The target is a response regulator receiver domain-containing protein from Rhizobiaceae.

Target sequence: MLVLIVDPEYLVALDGEQVLSDALECDVQIAMPRDYHAALETHRFDVVLIDVRVVQDDVADAAQRIAAAGANVVLSSLSHVNANGFAAWPGAPVVLKPFDDKTLIEAVKNAATNDRDVSSPPA

The starting binder is a nanobody, numbered sequentially along its chain: QVQLQESGGGLVQAGDSLRLSCAASGRIFTILPAGWFRQAPGKEREFVAGITYRGGRTHYADFVKGRFTISRDNVKNTVYLQMNSLKPEDTAVYYCAALIKSPGSKDLYEYYYWGQGTQVTVSS

The predicted pose of the binder on its target:
């Protein structure tokens, strides 16, 4: 499993990498916000863990890019107002920062097993 | 309140080594990931090296890989940057940064702290 972490704060991304690498058989790559488009083009990620501040200016574009790359999204947020979801991206799972080990691990595991192409065909 | 203090900077010649230290003081906190950043005059602050709080996973910017080594001593609450084979382009103010979590905090990282910086000057 290959996970991309995108966060404006490099040290936050390192915290996430440690939690995931310790608990899961996964490889983690880190991209800064200005570089994640290029990262999506160079590797096939299973999960993208991305801070809401990176995507908030154009959620539709971010969602399309991540889906086109074949990856599932987990959003991260410093703001507790997003605890039950990020309003601009309904249905995307959200984990709060600082990362709780169990919460982050489960969110990434669940995203890795979801099939974004499972949508039922039109009746 | 937590304070980060860098030390070990100075003026050296190209090819020399320096060891920077970053010590945390104040209330007892857990130091999570820590890192070194640098800023040359007229340039943006850039990442140099980072280290996780468990197991010592390390990351380096491409420009410093192979010459610098980040390490930490959790007993002393100190993070180090060993800089070997210094070049004039390494001249900058070097900043330590750390994420610090108070016990029981549910909010953001309680503190994302920066030191005041230590000057490293490498003459040709």
């Amino acid at each position: 499993m290959l996970v991309l972490i995108v966060d404006p704060e490099y040290l936050v991304a390192l915290d996430g990498e440690q939690v995931l690498s310790d608990a899961l058989e996964c490889d983690v790559q880190i991209a800064m916000p200005r570089d994640y488009h290029a990262a999506l083009e160079t590797h096939r990620f299973d999960v993208v863990l991305i801070d809401v501040r990176v995507v908030q200016d154009d959620v539709a574009d971010a969602a399309q890019r991540i889906a086109a790359a074949g990856a599932n999204v987990v959003l991260s947020s410093l703001s507790h107002v997003n605890a039950n979801g990020f309003a601009a991206w309904p249905g995307a799972p959200v984990v709060l920062k600082p990362f709780d080990d169990k919460t982050l691990i489960e969110a990434v595991k669940n995203a890795a097993t979801n099939d974004r192409d499972v949508s039922s065909p039109p009746a | 309140q937590v304070q980060l203090q860098e030390s070990g900077g100075g003026l050296v010649q190209a090819g020399d080594s320096l060891r920077l230290s970053c010590a945390a003081s104040g209330r007892i906190f857990t130091i999570l990931p820590a890192g070194w950043f640098r800023q040359a005059p007229g340039k943006e602050r850039e990442f140099v090296a980072g280290i996780t709080y468990r197991g010592g996973r390390t990351h380096y910017a491409d420009f410093v890989k192979g010459r610098f080594t980040i390490s930490r001593d959790n007993v002393k609450n100190t993070v180090y940057l060993q800089m070997n084979s210094l070049k004039p382009e390494d001249t900058a103010v070097y900043y330590c940064a750390a994420l610090i979590k108070s016990p029981g905090s549910k909010d953001l990282y309680e503190y994302y702290y920066w030191g005041q910086g230590t000057q490293v000057t490498v003459s040709s």

The target's site combines a helical hydrophobic patch (Tyr10, Leu11, Val12, Leu14) with polar Gln18, several acidic residues and neighbouring loops carrying Leu78, His80 and Pro98. All structures and outcomes here are computed, not measured.

## Step 1: positions 50 and 54

The first variant is p.Gly50Ile/p.Arg54Asp, both in CDR2. Gly50 grazes target Leu14, while Arg54 contacts target Gln18 and forms a salt bridge with Asp22. The pair greatly underperforms the starting design in silico. No reliable pose emerges, but aspartate may be repelled by the acidic surface, and isoleucine may crowd the interface.

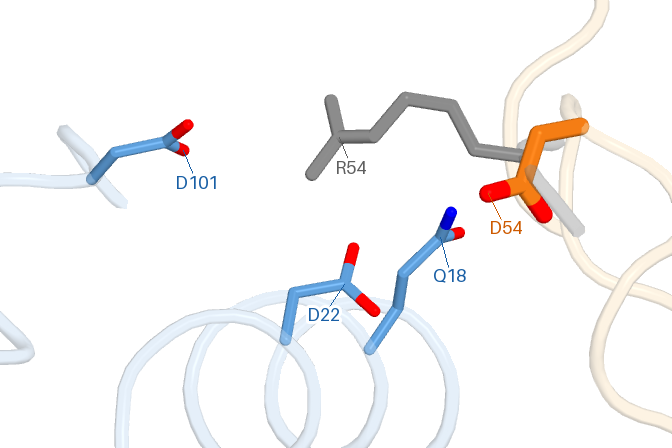
Binder p.Arg54Asp on the earlier pose, with the old side chain gray, the new orange, and target Gln18, Asp22 and Asp101 blue. The close-ups each come from a single predicted structure, whose polar contacts are dashed; only those that persist from model to model count as bonds in the text.

## Step 2: positions 33, 54 and 112

Next comes p.Pro33Ala/p.Arg54Lys/p.Tyr112Thr. CDR1's Pro33 rests on target Leu14 and Asp15, Arg54 pairs with target Asp22, and CDR3's Tyr112 contacts target Glu9 and Leu11. This variant outperforms the start in silico and becomes the current lead. Ala33 meets target Leu11, Lys54 pairs with target Asp101, and Thr112 keeps the Glu9 hydrogen bond. Smaller side chains may seat the loops better, though no substitution is isolated.

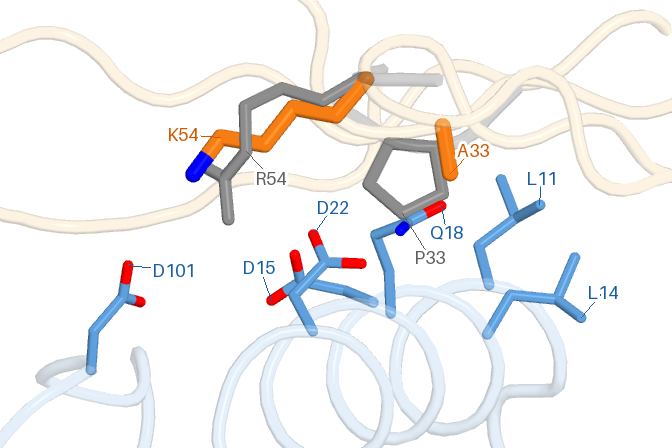
Binder p.Arg54Lys/p.Pro33Ala with target Leu11, Leu14, Asp15, Gln18, Asp22 and Asp101.

## Step 3: positions 59 and 110

Before p.His59Trp/p.Glu110Lys, CDR2's His59 hydrogen-bonds to target Glu17, and CDR3's Glu110 touches target Pro98 near like-charged Asp15. The result roughly matches the current lead in silico and is not kept. Trp59 lies against target Leu14, Glu17 and Ile30, and Lys110 forms salt bridges with target Asp15 and Asp101. Lost hydrogen bonds, including those from binder Thr52 and Gly55 to target Gln18, may offset these gains.

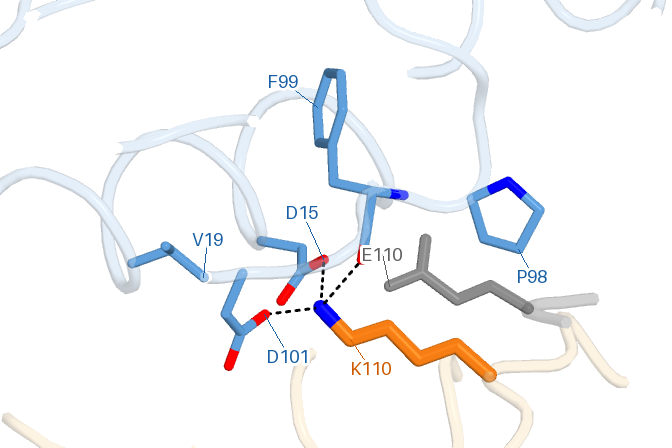
Binder p.Glu110Lys with target Asp15, Pro98, Phe99 and Asp101.

## Step 4: position 110

A lone substitution, p.Glu110Ser, replaces the same glutamate near target Asp15. It outperforms the current lead in silico by a wide margin and is carried forward. Ser110 still touches target Pro98, and binder Lys54 gains a backbone hydrogen bond to target Gln18. The likely benefit is relief of repulsion from a carboxylate that, in this arrangement, sits near Asp15.

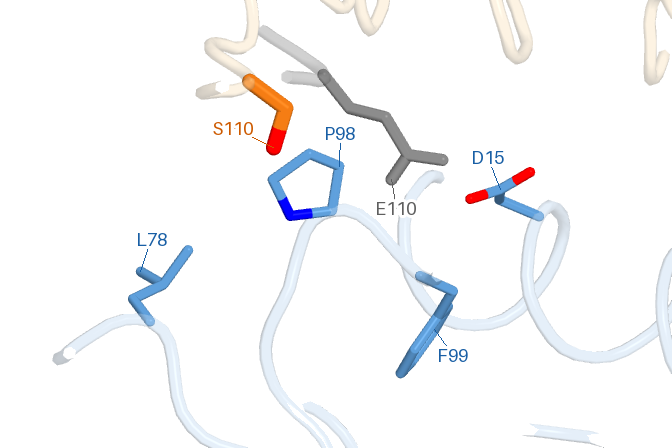
Binder p.Glu110Ser with target Asp15, Leu78 and Pro98.

## Step 5: positions 34 and 54

The pair p.Ala34Gly/p.Lys54Asp alters a CDR1 alanine skimming target Leu11 and the lysine bonded to target Gln18 and Asp101. In silico, it heavily underperforms the current lead. The pose shifts and Asp54 finds no stable partner. Charge reversal beside an acidic surface is a plausible cause, as in step 1, although glycine could also loosen CDR1.

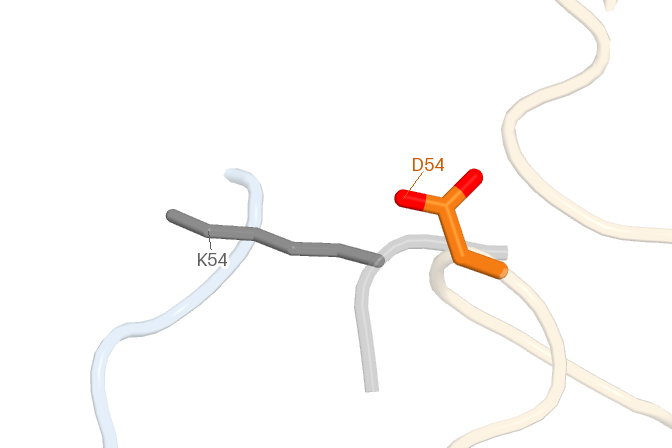
Binder p.Lys54Asp, with the old binder laid onto the new pose.

## Step 6: positions 35, 59 and 98

In p.Gly35Trp/p.His59Lys/p.Ala98Val, the outgoing Gly35 (CDR1) and Ala98 (CDR3) only brush target Leu11, while His59 contacts target Leu14 and Glu17. The trio underperforms the current lead severely in silico. With no dependable pose, contacts cannot explain this, but tryptophan may be too large for the space beside Leu11.

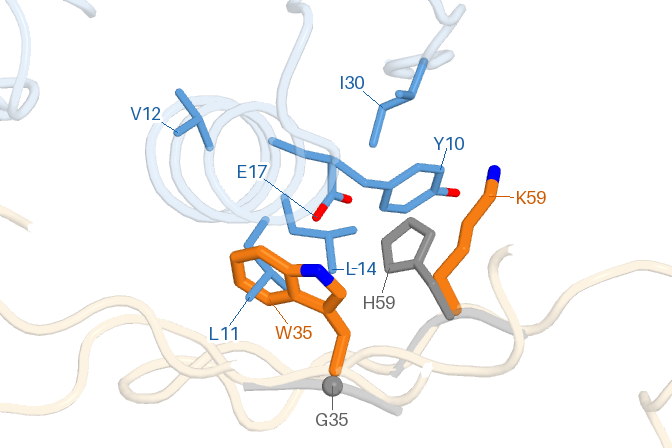
Binder p.His59Lys/p.Gly35Trp on the earlier pose, with target Tyr10, Leu11, Leu14 and Glu17.

## Step 7: positions 52 and 107

This step makes p.Thr52Leu/p.Asp107Tyr. CDR2's Thr52 touches target Leu14 and hydrogen-bonds to Gln18, and CDR3's Asp107 hydrogen-bonds to target His80. The variant markedly underperforms the current lead in silico. Leu52 merely grazes target Asp15, Tyr107 has no lasting contact, and binder Gly55 loses its bond to Gln18. Leucine, bulkier and lacking a hydroxyl, may disrupt CDR2's fit around that glutamine.

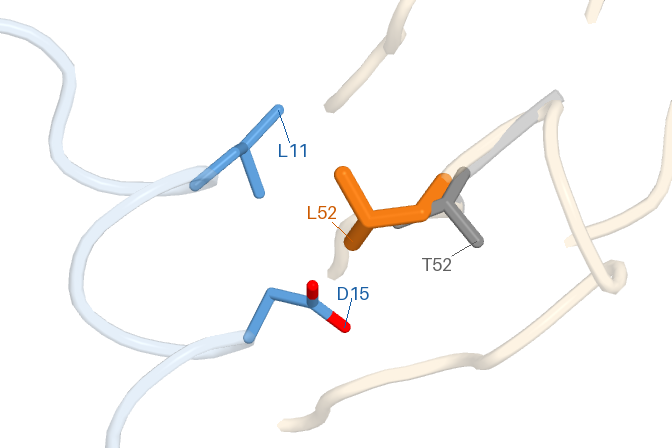
Binder p.Thr52Leu with target Leu11 and Asp15, the old binder laid onto the new pose.

## Step 8: position 32

With p.Leu32Asn, CDR1 exchanges a leucine that lies against target Asp15 and bonds through its backbone to target Gln18. This change alone greatly underperforms the current lead in silico. Asn32 makes only glancing contact with target Asp15 and Pro98, suggesting that leucine's nonpolar shape helps position the loop.

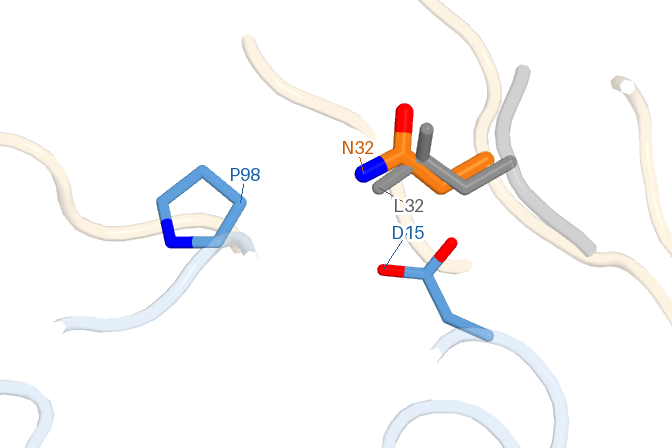
Binder p.Leu32Asn with target Asp15 and Pro98.

## Step 9: positions 34 and 99

The substitutions p.Ala34Ile/p.Leu99Ile face the hydrophobic patch, where Ala34 skims target Leu11 and CDR3's Leu99 covers target Leu11 and Val12. Together they underperform the current lead in silico by a large margin. In a different pose, Ile99 contacts target Glu9 and Leu11 but leaves Val12. Isoleucine branches close to the backbone, which may fit poorly at either position.

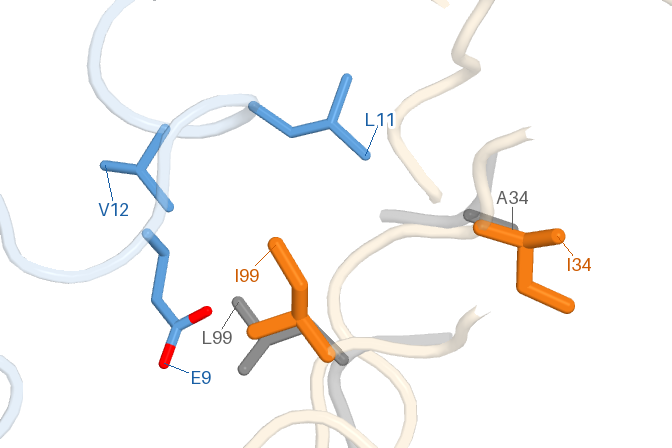
Binder p.Leu99Ile/p.Ala34Ile with target Glu9, Leu11 and Val12, the old binder laid onto the new pose.

## Step 10: positions 32, 57 and 59

Here the change is p.Leu32Tyr/p.Arg57His/p.His59Trp. Leu32 rests on target Asp15, CDR2's Arg57 bonds to target Ser21 and Asp22, and His59 bonds to target Glu17. In silico, the combination strongly underperforms the current lead. Tyr32 scarcely reaches Asp15, His57 takes up a Glu17 hydrogen bond, and Trp59 meets target Tyr10, Leu14 and Ile30. Losing the leucine's packing and the arginine's salt bridge may outweigh the new contacts.

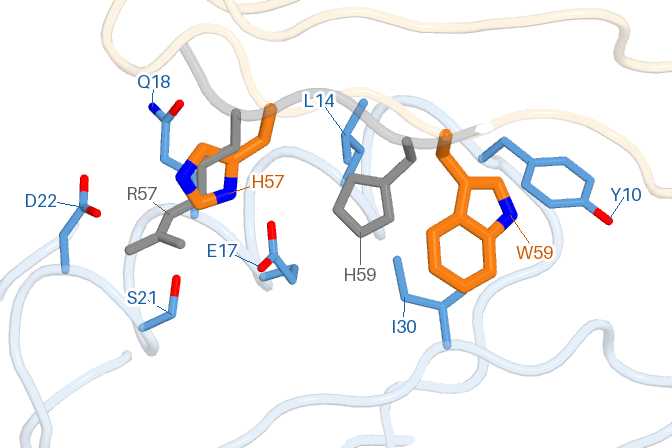
Binder p.Arg57His/p.His59Trp with target Tyr10, Leu14, Glu17, Gln18 and Asp22.

## Step 11: positions 57, 97 and 110

Before p.Arg57Phe/p.Ala97Arg/p.Ser110Gly, Arg57 pairs with target Asp22, CDR3's Ala97 brushes target Leu11, and Ser110 touches target Pro98. The variant underperforms the current lead in silico. Phe57 lies along the helix without a salt bridge, and Gly110 loses steady contact. Arg97 pairs with target Glu9, but binder Thr112 loses its bond there. The new charge pair apparently cannot repay these losses.

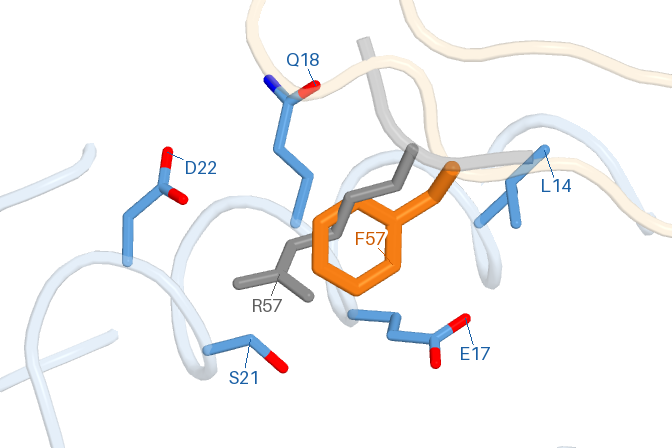
Binder p.Arg57Phe with target Glu17, Gln18, Ser21 and Asp22.

## Step 12: positions 33, 53 and 109

The set p.Ala33Tyr/p.Tyr53Ser/p.Tyr109Ile spans all three CDRs. Ala33 sits on target Leu11, while Tyr53 and Tyr109 graze target Gln18 and Pro98, respectively. It underperforms the current lead sharply in silico. Tyr33 reaches across target Leu11, Val12, Asp15 and Pro98 in a different pose, while Ser53 and Ile109 make little contact. The large ring may gain its contacts by displacing the binder.

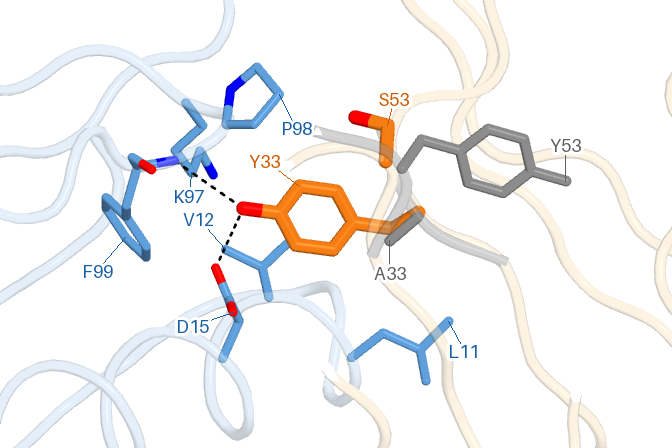
Binder p.Ala33Tyr/p.Tyr53Ser with target Leu11, Asp15 and Pro98, the old binder laid onto the new pose.

## Step 13: positions 34, 35 and 55

Small residues grow in p.Ala34Val/p.Gly35Ser/p.Gly55His. Ala34 and Gly35 lightly touch target Leu11, and Gly55's backbone hydrogen-bonds to target Gln18. Against the current lead, this greatly underperforms in silico. No trustworthy pose is available, so crowding near Leu11 or a strained CDR2 turn remains conjecture.

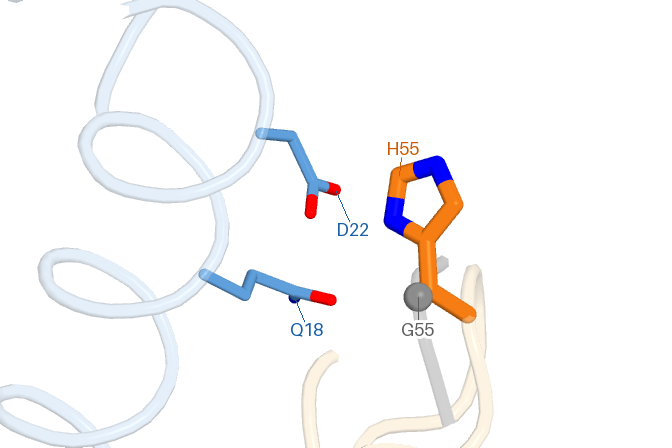
Binder p.Gly55His on the earlier pose, with target Gln18 and Asp22.

## Step 14: position 35

On its own, p.Gly35Met replaces the glycine beside target Leu11. The design heavily underperforms the current lead in silico. Met35 presses against Leu11, but hydrogen bonds from binder Lys54 to target Gln18 and binder Thr112 to target Glu9 disappear. Added bulk probably keeps the helix from seating properly.

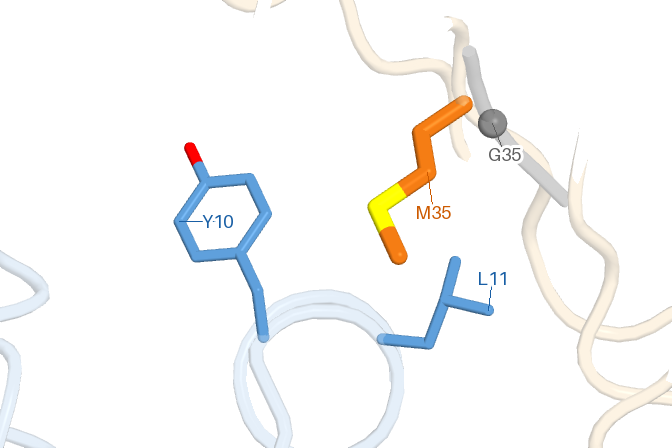
Binder p.Gly35Met with target Tyr10 and Leu11.

## Step 15: positions 52 and 107

The pair p.Thr52Ser/p.Asp107Leu changes the residues hydrogen-bonded to target Gln18 and His80, respectively. It performs about level with the current lead in silico and is set aside. Ser52 keeps the Gln18 bond, while Leu107 has no stable contact. Read with step 7, this suggests that a small hydroxyl side chain suits position 52 and that the His80 bond is dispensable.

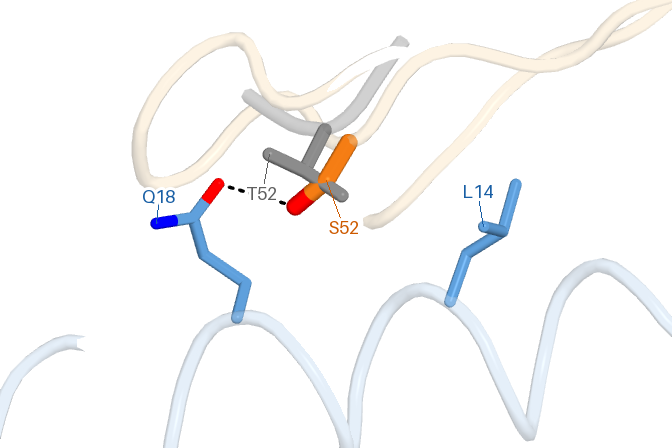
Binder p.Thr52Ser with target Leu14 and Gln18.

## Step 16: positions 107 and 110

In p.Asp107Tyr/p.Ser110Glu, CDR3 exchanges the aspartate bonded to target His80 and the serine touching target Pro98. The variant outperforms the current lead in silico and replaces it. Tyr107 rests against His80, and Glu110 contacts target Leu78, Lys97 and Pro98. Glutamate now lies by a lysine rather than target Asp15, which may reconcile this result with step 4, though neither substitution can be credited alone.

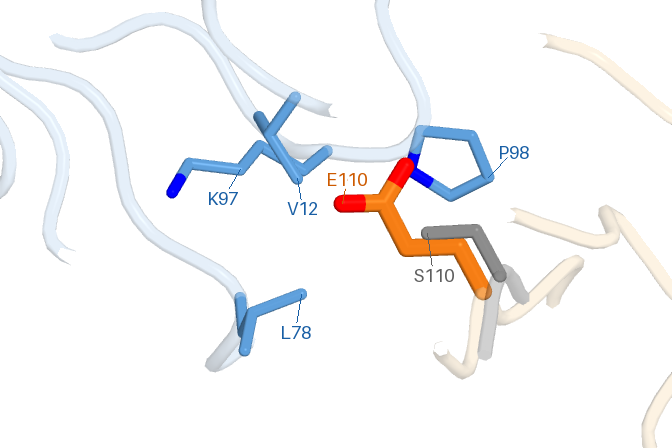
Binder p.Ser110Glu with target Val12, Leu78, Lys97 and Pro98.

## The resulting design

The best design comes from step 16 and far outperforms the start in silico. It carries p.Pro33Ala/p.Arg54Lys/p.Asp107Tyr/p.Tyr112Thr, with position 110 back at its original glutamate.

Final sequence: QVQLQESGGGLVQAGDSLRLSCAASGRIFTILAAGWFRQAPGKEREFVAGITYKGGRTHYADFVKGRFTISRDNVKNTVYLQMNSLKPEDTAVYYCAALIKSPGSKYLYEYTYWGQGTQVTVSS

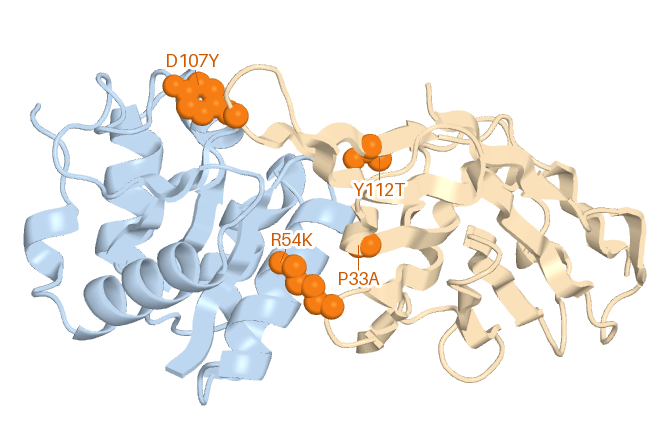
The final complex, with the target pale blue, the binder pale orange and side chains differing from the start as orange spheres.

## What the predictions favor

The predictions favor a close fit over the target's hydrophobic patch, supplied by binder Ala33, Leu99 and framework Phe37 and Phe47. Binder Gly35 and Leu32 are best retained, since a single substitution at either is very costly.

Around target Gln18, they favor threonine or serine at binder position 52 and backbone hydrogen bonds from Lys54 and Gly55. The target's acidic rim suits positive or hydrogen-bonding partners: binder Lys54, Arg57, His59 and Thr112 meet target Asp101, Asp22, Glu17 and Glu9, respectively. Against the target's loops, binder Tyr107 and Glu110 are favored together, while serine is preferred at 110 alongside Asp107.

The features to avoid, mostly inferred from combined substitutions, are aspartate at binder position 54, a carboxylate close to target Asp15, and bulk at binder positions 33 to 35 or 52. Extra contacts there do not improve predicted binding when they disturb the fit along the helix.